A phenylalanine sits beside a leucine on a loop of our target, a WGR domain-containing protein from Campylobacterales. The neighbouring strands offer a mix of nonpolar and charged side chains, and we start with a helical minibinder of 91 residues.

Target: MKTTLKRTVNGKERYYVLELIGNLFNEYLVIRTYGAYTNSKPTRVISEMYPTLIKAKEAMETILHEKQKRGYAYAQQ

Starting binder: NKKKKIKQFFRFLEQVINPLEKQIKNGKNSEKEVLSMIILARRLIRKGKDIIRKLGLAPEFDKVIKTLDSKVKKYLSRFEKKYLKNLAENQ

The predicted pose of the binder on its target:
Amino acid sequence: MKTTLKRTVNGKERYYVLELIGNLFNEYLVIRTYGAYTNSKPTRVISEMYPTLIKAKEAMETILHEKQKRGYAYAQQ
Amino acid sequence: NKKKKIKQFFRFLEQVINPLEKQIKNGKNSEKEVLSMIILARRLIRKGKDIIRKLGLAPEFDKVIKTLDSKVKKYLSRFEKKYLKNLAENQ
Repeated sequence: MKTTLKRTVNGKERYYVLELIGNLFNEYLVIRTYGAYTNSKPTRVISEMYPTLIKAKEAMETILHEKQKRGYAYAQQ
Repeated sequence: NKKKKIKQFFRFLEQVINPLEKQIKNGKNSEKEVLSMIILARRLIRKGKDIIRKLGLAPEFDKVIKTLDSKVKKYLSRFEKKYLKNLAENQ
């Protein structure tokens, strides 16, 4: 599950990518990658592990809500 | 399929390991956050070695997991030198 958010700050477009991946041990990783499209590398990559899919989805929903309040919008919608 | 699940596991493990070098060196993450990810990486390598052996996939995936294991050992050593040096100087 991967979601890309975008916003424009001072004429520069920024991205915020959220990805949820699981493994064969039913562990879940939420990966947050963000930066400016003008830069070759992201400003930050943050990974957090969750013991259940429900907890990982709740974390992603919280992050998505907070970013949208700050002016991020879904890419291609 | 066993092979597809193992490949998915390595992608998961790489996402844990790959950010660590920057996080240790100049990252904005706390020491506790970095340490917890290193501990997670070590645990996942142990589980990965075990499941690869049990499934008879060791010849195919042994080099990959050994490479990742070597990276994690290196990053743990760098983290410990940085953290333990600071503690020793404060005592």

Every structure and binding outcome here comes from computation, not experiment. Each step mutates the reference, the best binder so far.

Binder Pro19, in the first helix, rests against target Val45. What happens if we mutate proline 19 to valine?

Prediction: Binding is much stronger, and this becomes the reference. Val19 touches target Ile31 as well as Val45. It probably fits this nonpolar patch better, while restoring the backbone NH that proline denies a helix.

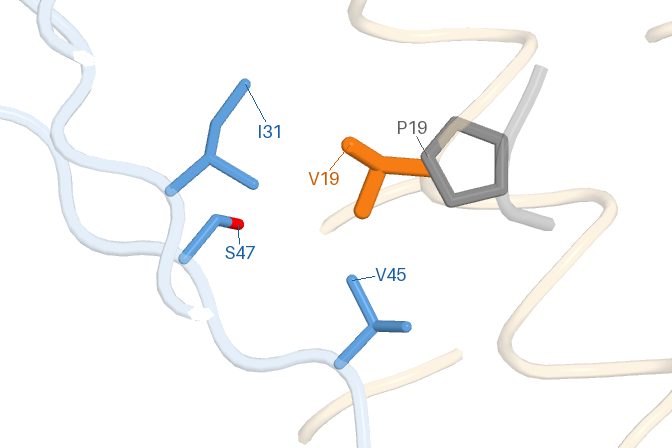
Proline 19 to valine near target Ile31, Val45 and Ser47, with the old side chain overlaid in gray, the new in orange and target residues in blue. Dashes in these pictures mark polar contacts in a single prediction; the text follows the consensus of the predictions, so the two can differ.

Binder Phe9 lies against the target's loop at Leu24 and Phe25. What about phenylalanine 9 to glutamate?

Prediction: The variant scores far below the reference. Glu9 keeps only target Phe25, and a carboxylate is likely a poor partner for this greasy loop.

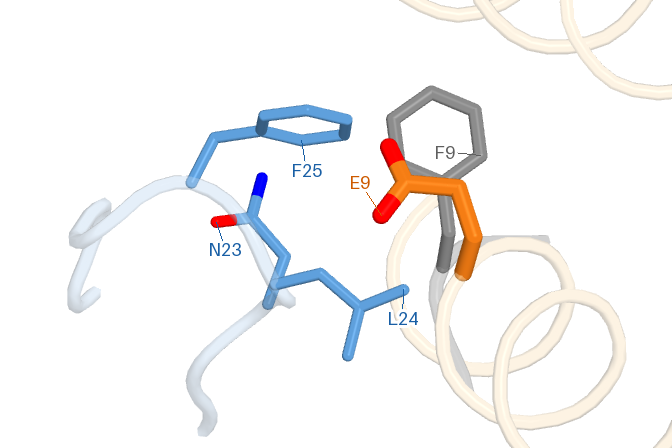
Phenylalanine 9 to glutamate, beside target Asn23, Leu24 and Phe25.

Binder Lys5 grazes target Leu24, Phe9 meets the loop, and Lys22 touches target Val45. What if we combine lysine 5 to alanine, phenylalanine 9 to glutamate and lysine 22 to leucine?

Prediction: Binding is weaker. Ala5 and Leu22 keep their predecessors' contacts, while Glu9 again loses target Leu24. That makes glutamate the suspect, though this step cannot separate the three.

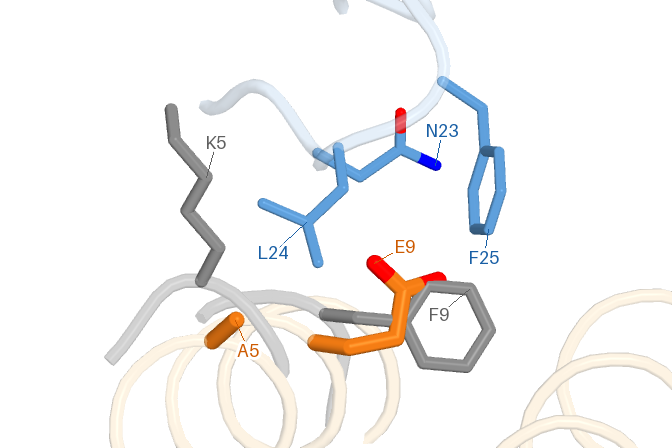
Phenylalanine 9 to glutamate and lysine 5 to alanine, near target Leu24 and Phe25.

In the second helix, binder Leu44 just brushes target Asn23 and Glu27. How does leucine 44 to asparagine fare?

Prediction: It is expected to reduce affinity sharply, although Asn44 hydrogen bonds to target Asn23. One bond may not repay the loss of leucine's nonpolar bulk and preference for helices.

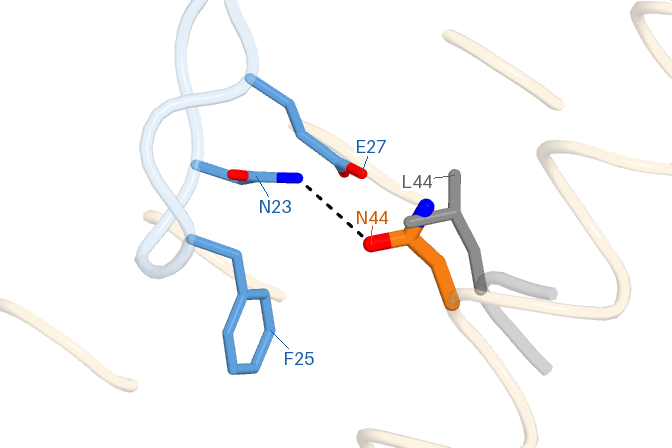
Leucine 44 to asparagine, near target Asn23, Phe25 and Glu27.

Binder Gln15 hydrogen bonds to target Glu19 and touches Ile21. Binder Asn26 bonds to the backbone of target Thr43, while binder Asn1 has no steady partner. What comes of asparagine 1 to serine, glutamine 15 to arginine and asparagine 26 to serine?

Prediction: Binding is improved, and all three mutations carry forward. Arg15 forms a salt bridge with target Glu19 and lies across Ile21 and Ile31. Ser1 stays free, and Ser26 skims target Pro42 and Thr43. Arginine is the plausible contributor, but it did not come alone.

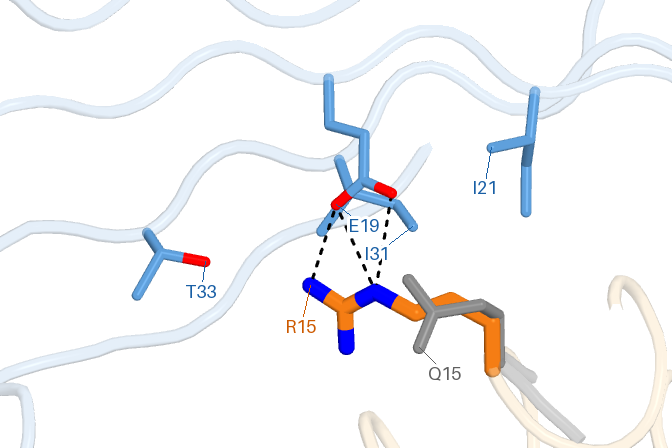
Glutamine 15 to arginine, with target Glu19, Ile21 and Ile31.

Binder Glu33 makes a salt bridge with target Arg44. What does glutamate 33 to phenylalanine do?

Prediction: Binding is far weaker. The ring finds target Ile46, but that contact apparently cannot replace the charge pair.

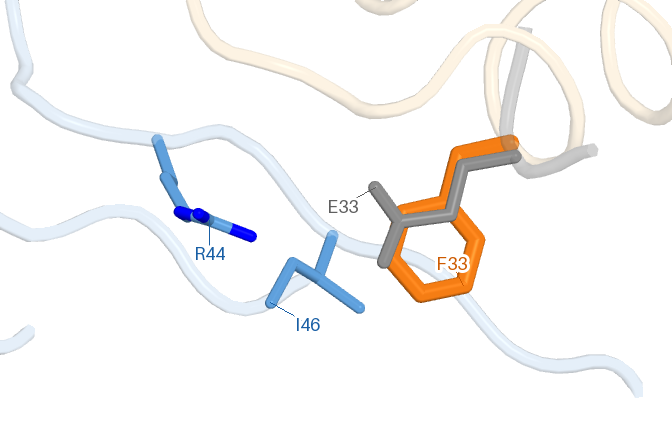
Glutamate 33 to phenylalanine, beside target Arg44 and Ile46.

Binder Arg15 pairs with target Glu19 and covers Ile21 and Ile31. What would you expect from arginine 15 to leucine?

Prediction: This scores far below the reference. Leu15 touches the same three target residues without a salt bridge, which suggests that the charge matters here.

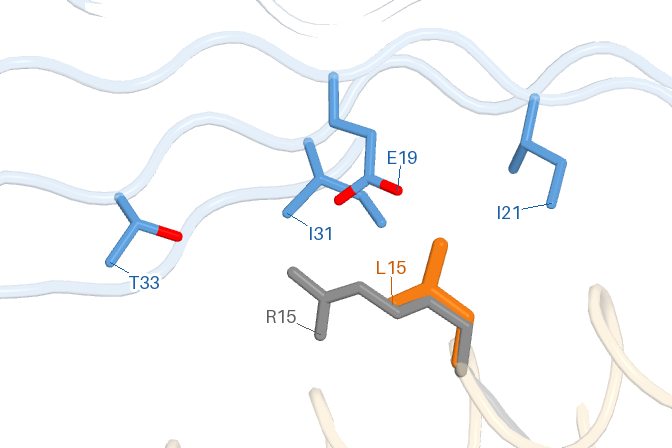
Arginine 15 to leucine, facing target Glu19, Ile21 and Ile31.

Binder Phe12 nestles among target Ile21, Gly22, Asn23, Leu29 and Met49. Binder Leu40 also touches Met49, and binder Arg43 pairs with target Glu27. What follows from phenylalanine 12 to lysine, leucine 40 to arginine and arginine 43 to histidine?

Prediction: Binding is greatly reduced. The binder cannot be placed reliably, so there are no new contacts to read. Putting charges on a nonpolar surface and disturbing a salt bridge could both contribute.

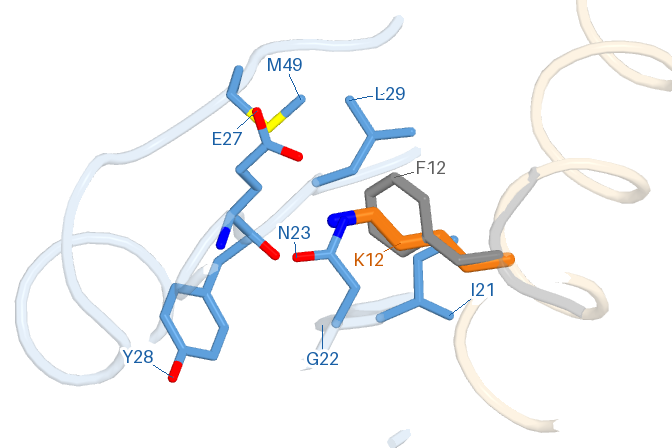
Phenylalanine 12 to lysine, overlaid on the earlier pose near target Ile21, Leu29 and Met49.

With Phe12 in that same niche, binder Asn29 bonds to the backbone of target Val45, and binder Lys47 meets target Phe25 and Glu27. How about phenylalanine 12 to leucine, asparagine 29 to serine and lysine 47 to leucine?

Prediction: The trio scores far below the reference, again without a trustworthy bound arrangement. Both this step and the previous one remove Phe12, hinting that its ring matters, but neither isolates it.

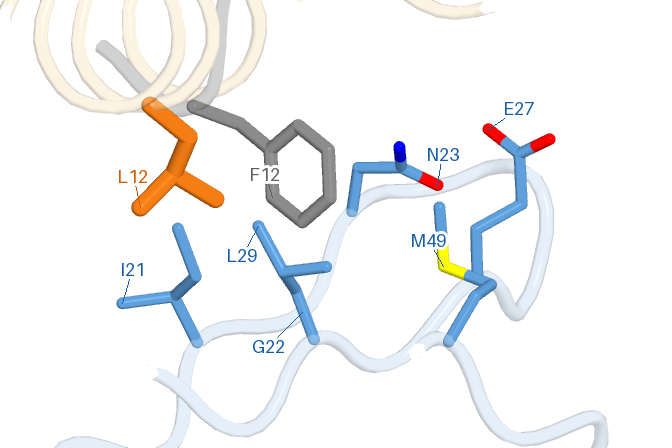
Phenylalanine 12 to leucine, overlaid on the earlier pose near target Ile21, Leu29 and Met49.

Return to binder Glu33 and its partner, target Arg44. What does glutamate 33 to aspartate change?

Prediction: Binding is essentially unchanged, and the reference keeps glutamate. Asp33 preserves the salt bridge, so charge seems to count for more than length.

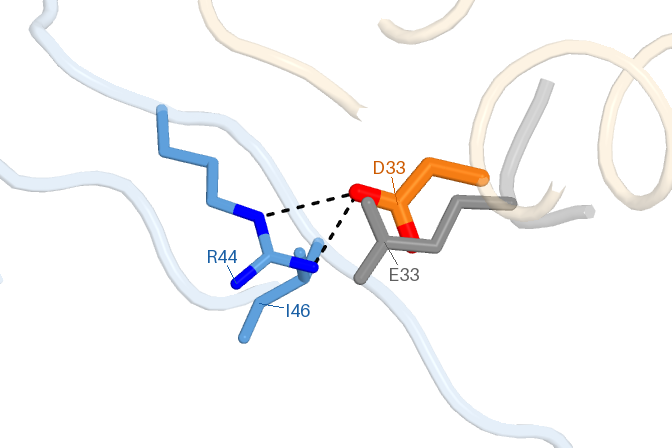
Glutamate 33 to aspartate, beside target Arg44 and Ile46.

Binder Lys22 leans on target Val45. What happens with lysine 22 to leucine alone?

Prediction: The mutation is expected to enhance affinity, and it joins the reference. Leu22 reaches target Pro42 as well as Val45, probably extending the nonpolar contact. Its companions may have masked this benefit earlier.

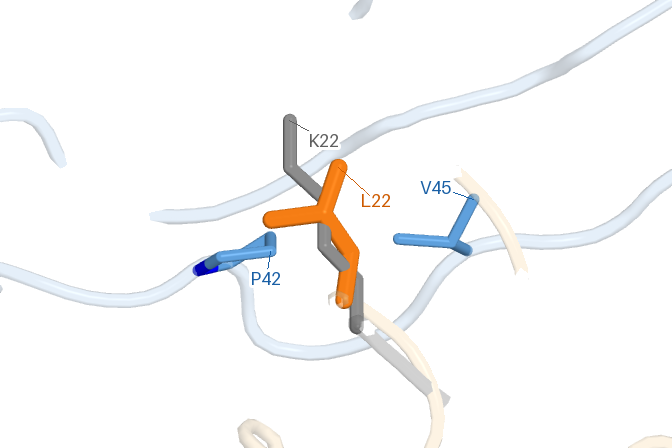
Lysine 22 to leucine, with target Pro42 and Val45.

Binder Phe9 now touches target Asn23, Leu24 and Phe25. How does phenylalanine 9 to glutamate fare in this setting?

Prediction: Binding is weaker. Only the contact with target Phe25 survives, again suggesting that the loop prefers a broad nonpolar partner.

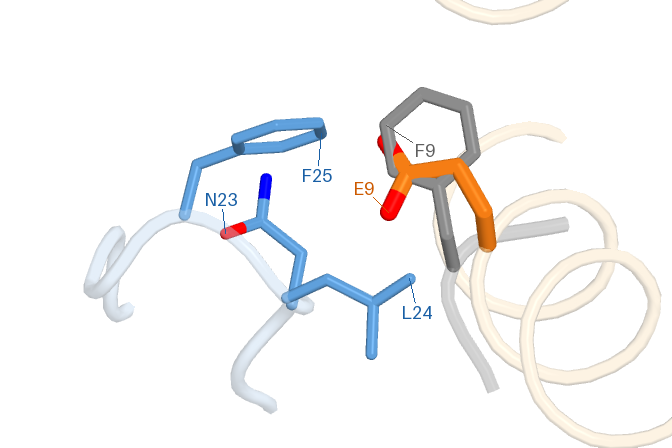
Phenylalanine 9 to glutamate, against target Asn23, Leu24 and Phe25.

Binder Leu44 still only grazes target Asn23 and Glu27. What does leucine 44 to asparagine do to this reference?

Prediction: Binding is reduced. The hydrogen bond to target Asn23 reappears, but binder Lys47 loses its salt bridge and binder Phe9 loses part of the loop. Asparagine may unsettle its neighbours.

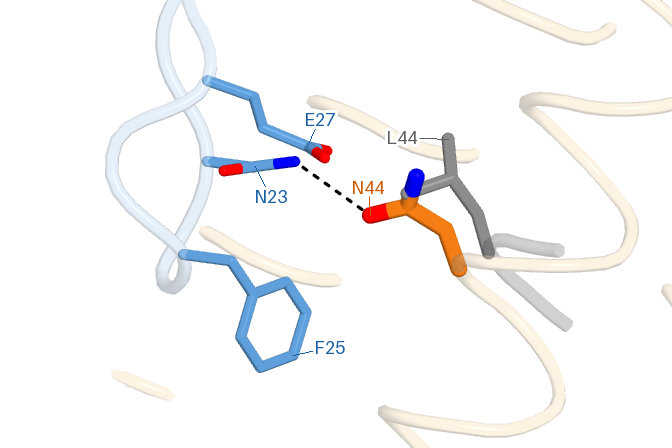
Leucine 44 to asparagine, with target Asn23, Phe25 and Glu27.

Binder Glu80, in the third helix, has no lasting contact with the target. What about glutamate 80 to isoleucine?

Prediction: It scores about level with the reference and is not kept. Ile80 finds no partner either, which probably explains why.

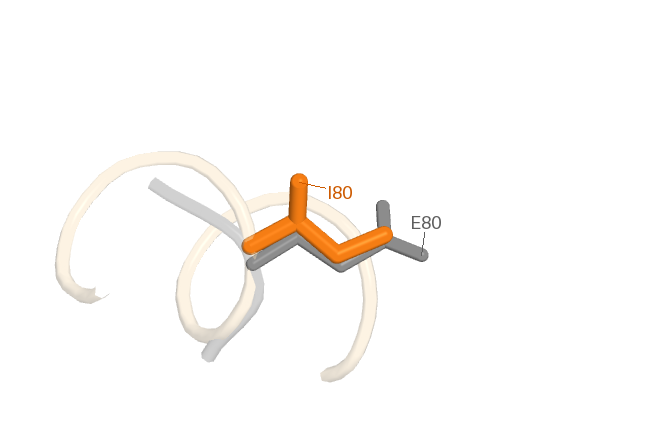
Glutamate 80 to isoleucine, with no target residue near enough to draw.

Binder Glu33 still pairs with target Arg44. With Leu22 in the binder, what do you expect of glutamate 33 to aspartate?

Prediction: Binding is about the same, and the reference stands. The salt bridge persists, so either acid appears to serve.

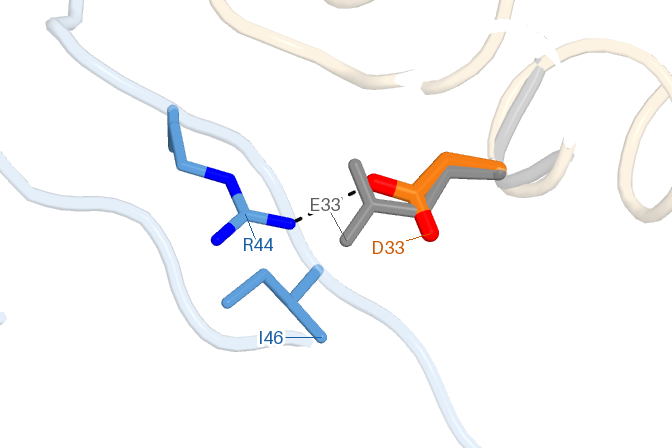
Glutamate 33 to aspartate, near target Arg44 and Ile46.

Binder Lys5 brushes target Leu24, while binder Lys7 and Ser36 lack steady target contacts. What results from lysine 5 to alanine, lysine 7 to arginine and serine 36 to asparagine?

Prediction: Affinity is expected to hold roughly steady, and none is kept. Ala5 still skims target Leu24 and the others stay unengaged, as we might expect of peripheral positions.

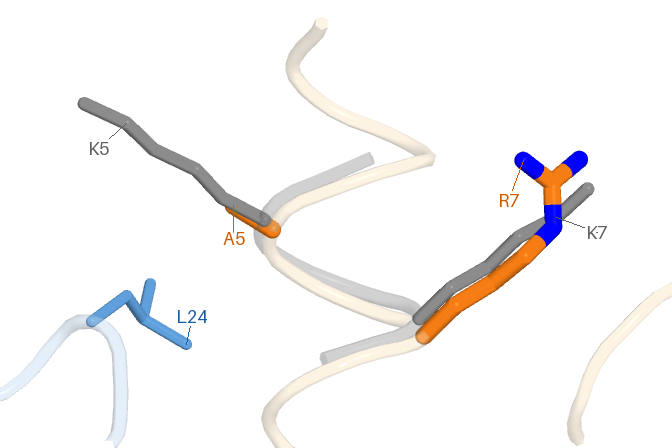
Lysine 5 to alanine and lysine 7 to arginine, with target Leu24.

The best design overall carries asparagine 1 to serine, glutamine 15 to arginine, proline 19 to valine, lysine 22 to leucine and asparagine 26 to serine. It scores far above the start, and its interface is modelled with confidence.

Final binder: SKKKKIKQFFRFLERVINVLELQIKSGKNSEKEVLSMIILARRLIRKGKDIIRKLGLAPEFDKVIKTLDSKVKKYLSRFEKKYLKNLAENQ

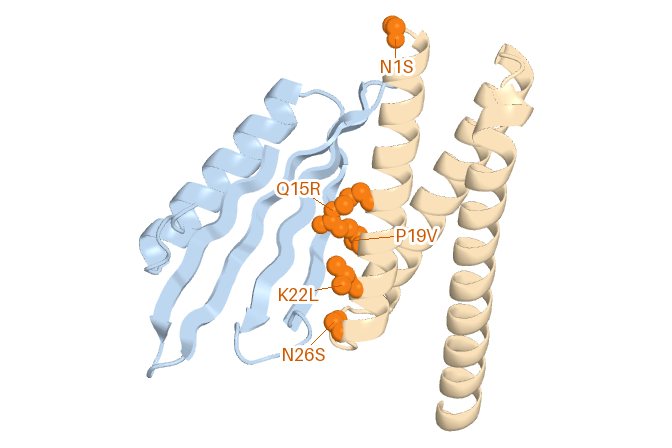
The final complex, with the target pale blue, the binder pale orange and side chains that differ from the start as orange spheres.

So what does this target want? The predictions favor a nonpolar face on the binder's first helix: Phe9 against target Leu24 and Phe25, Phe12 among target Ile21, Leu29 and Met49, and Val19 and Leu22 around target Val45. From the second helix, Leu40 and Ile51 cover target Met49 and Phe25 respectively, while binder Gln23 and Asn29 hydrogen bond to the target backbone at Val45.

Around that face, the predictions favor complementary charges: Arg15 for target Glu19, either acid at position 33 for target Arg44, and, though never tested singly, Arg43 and Lys47 for target Glu27. They argue against proline at binder position 19, glutamate at 9, asparagine at 44, and giving up a salt bridge for nonpolar contact alone.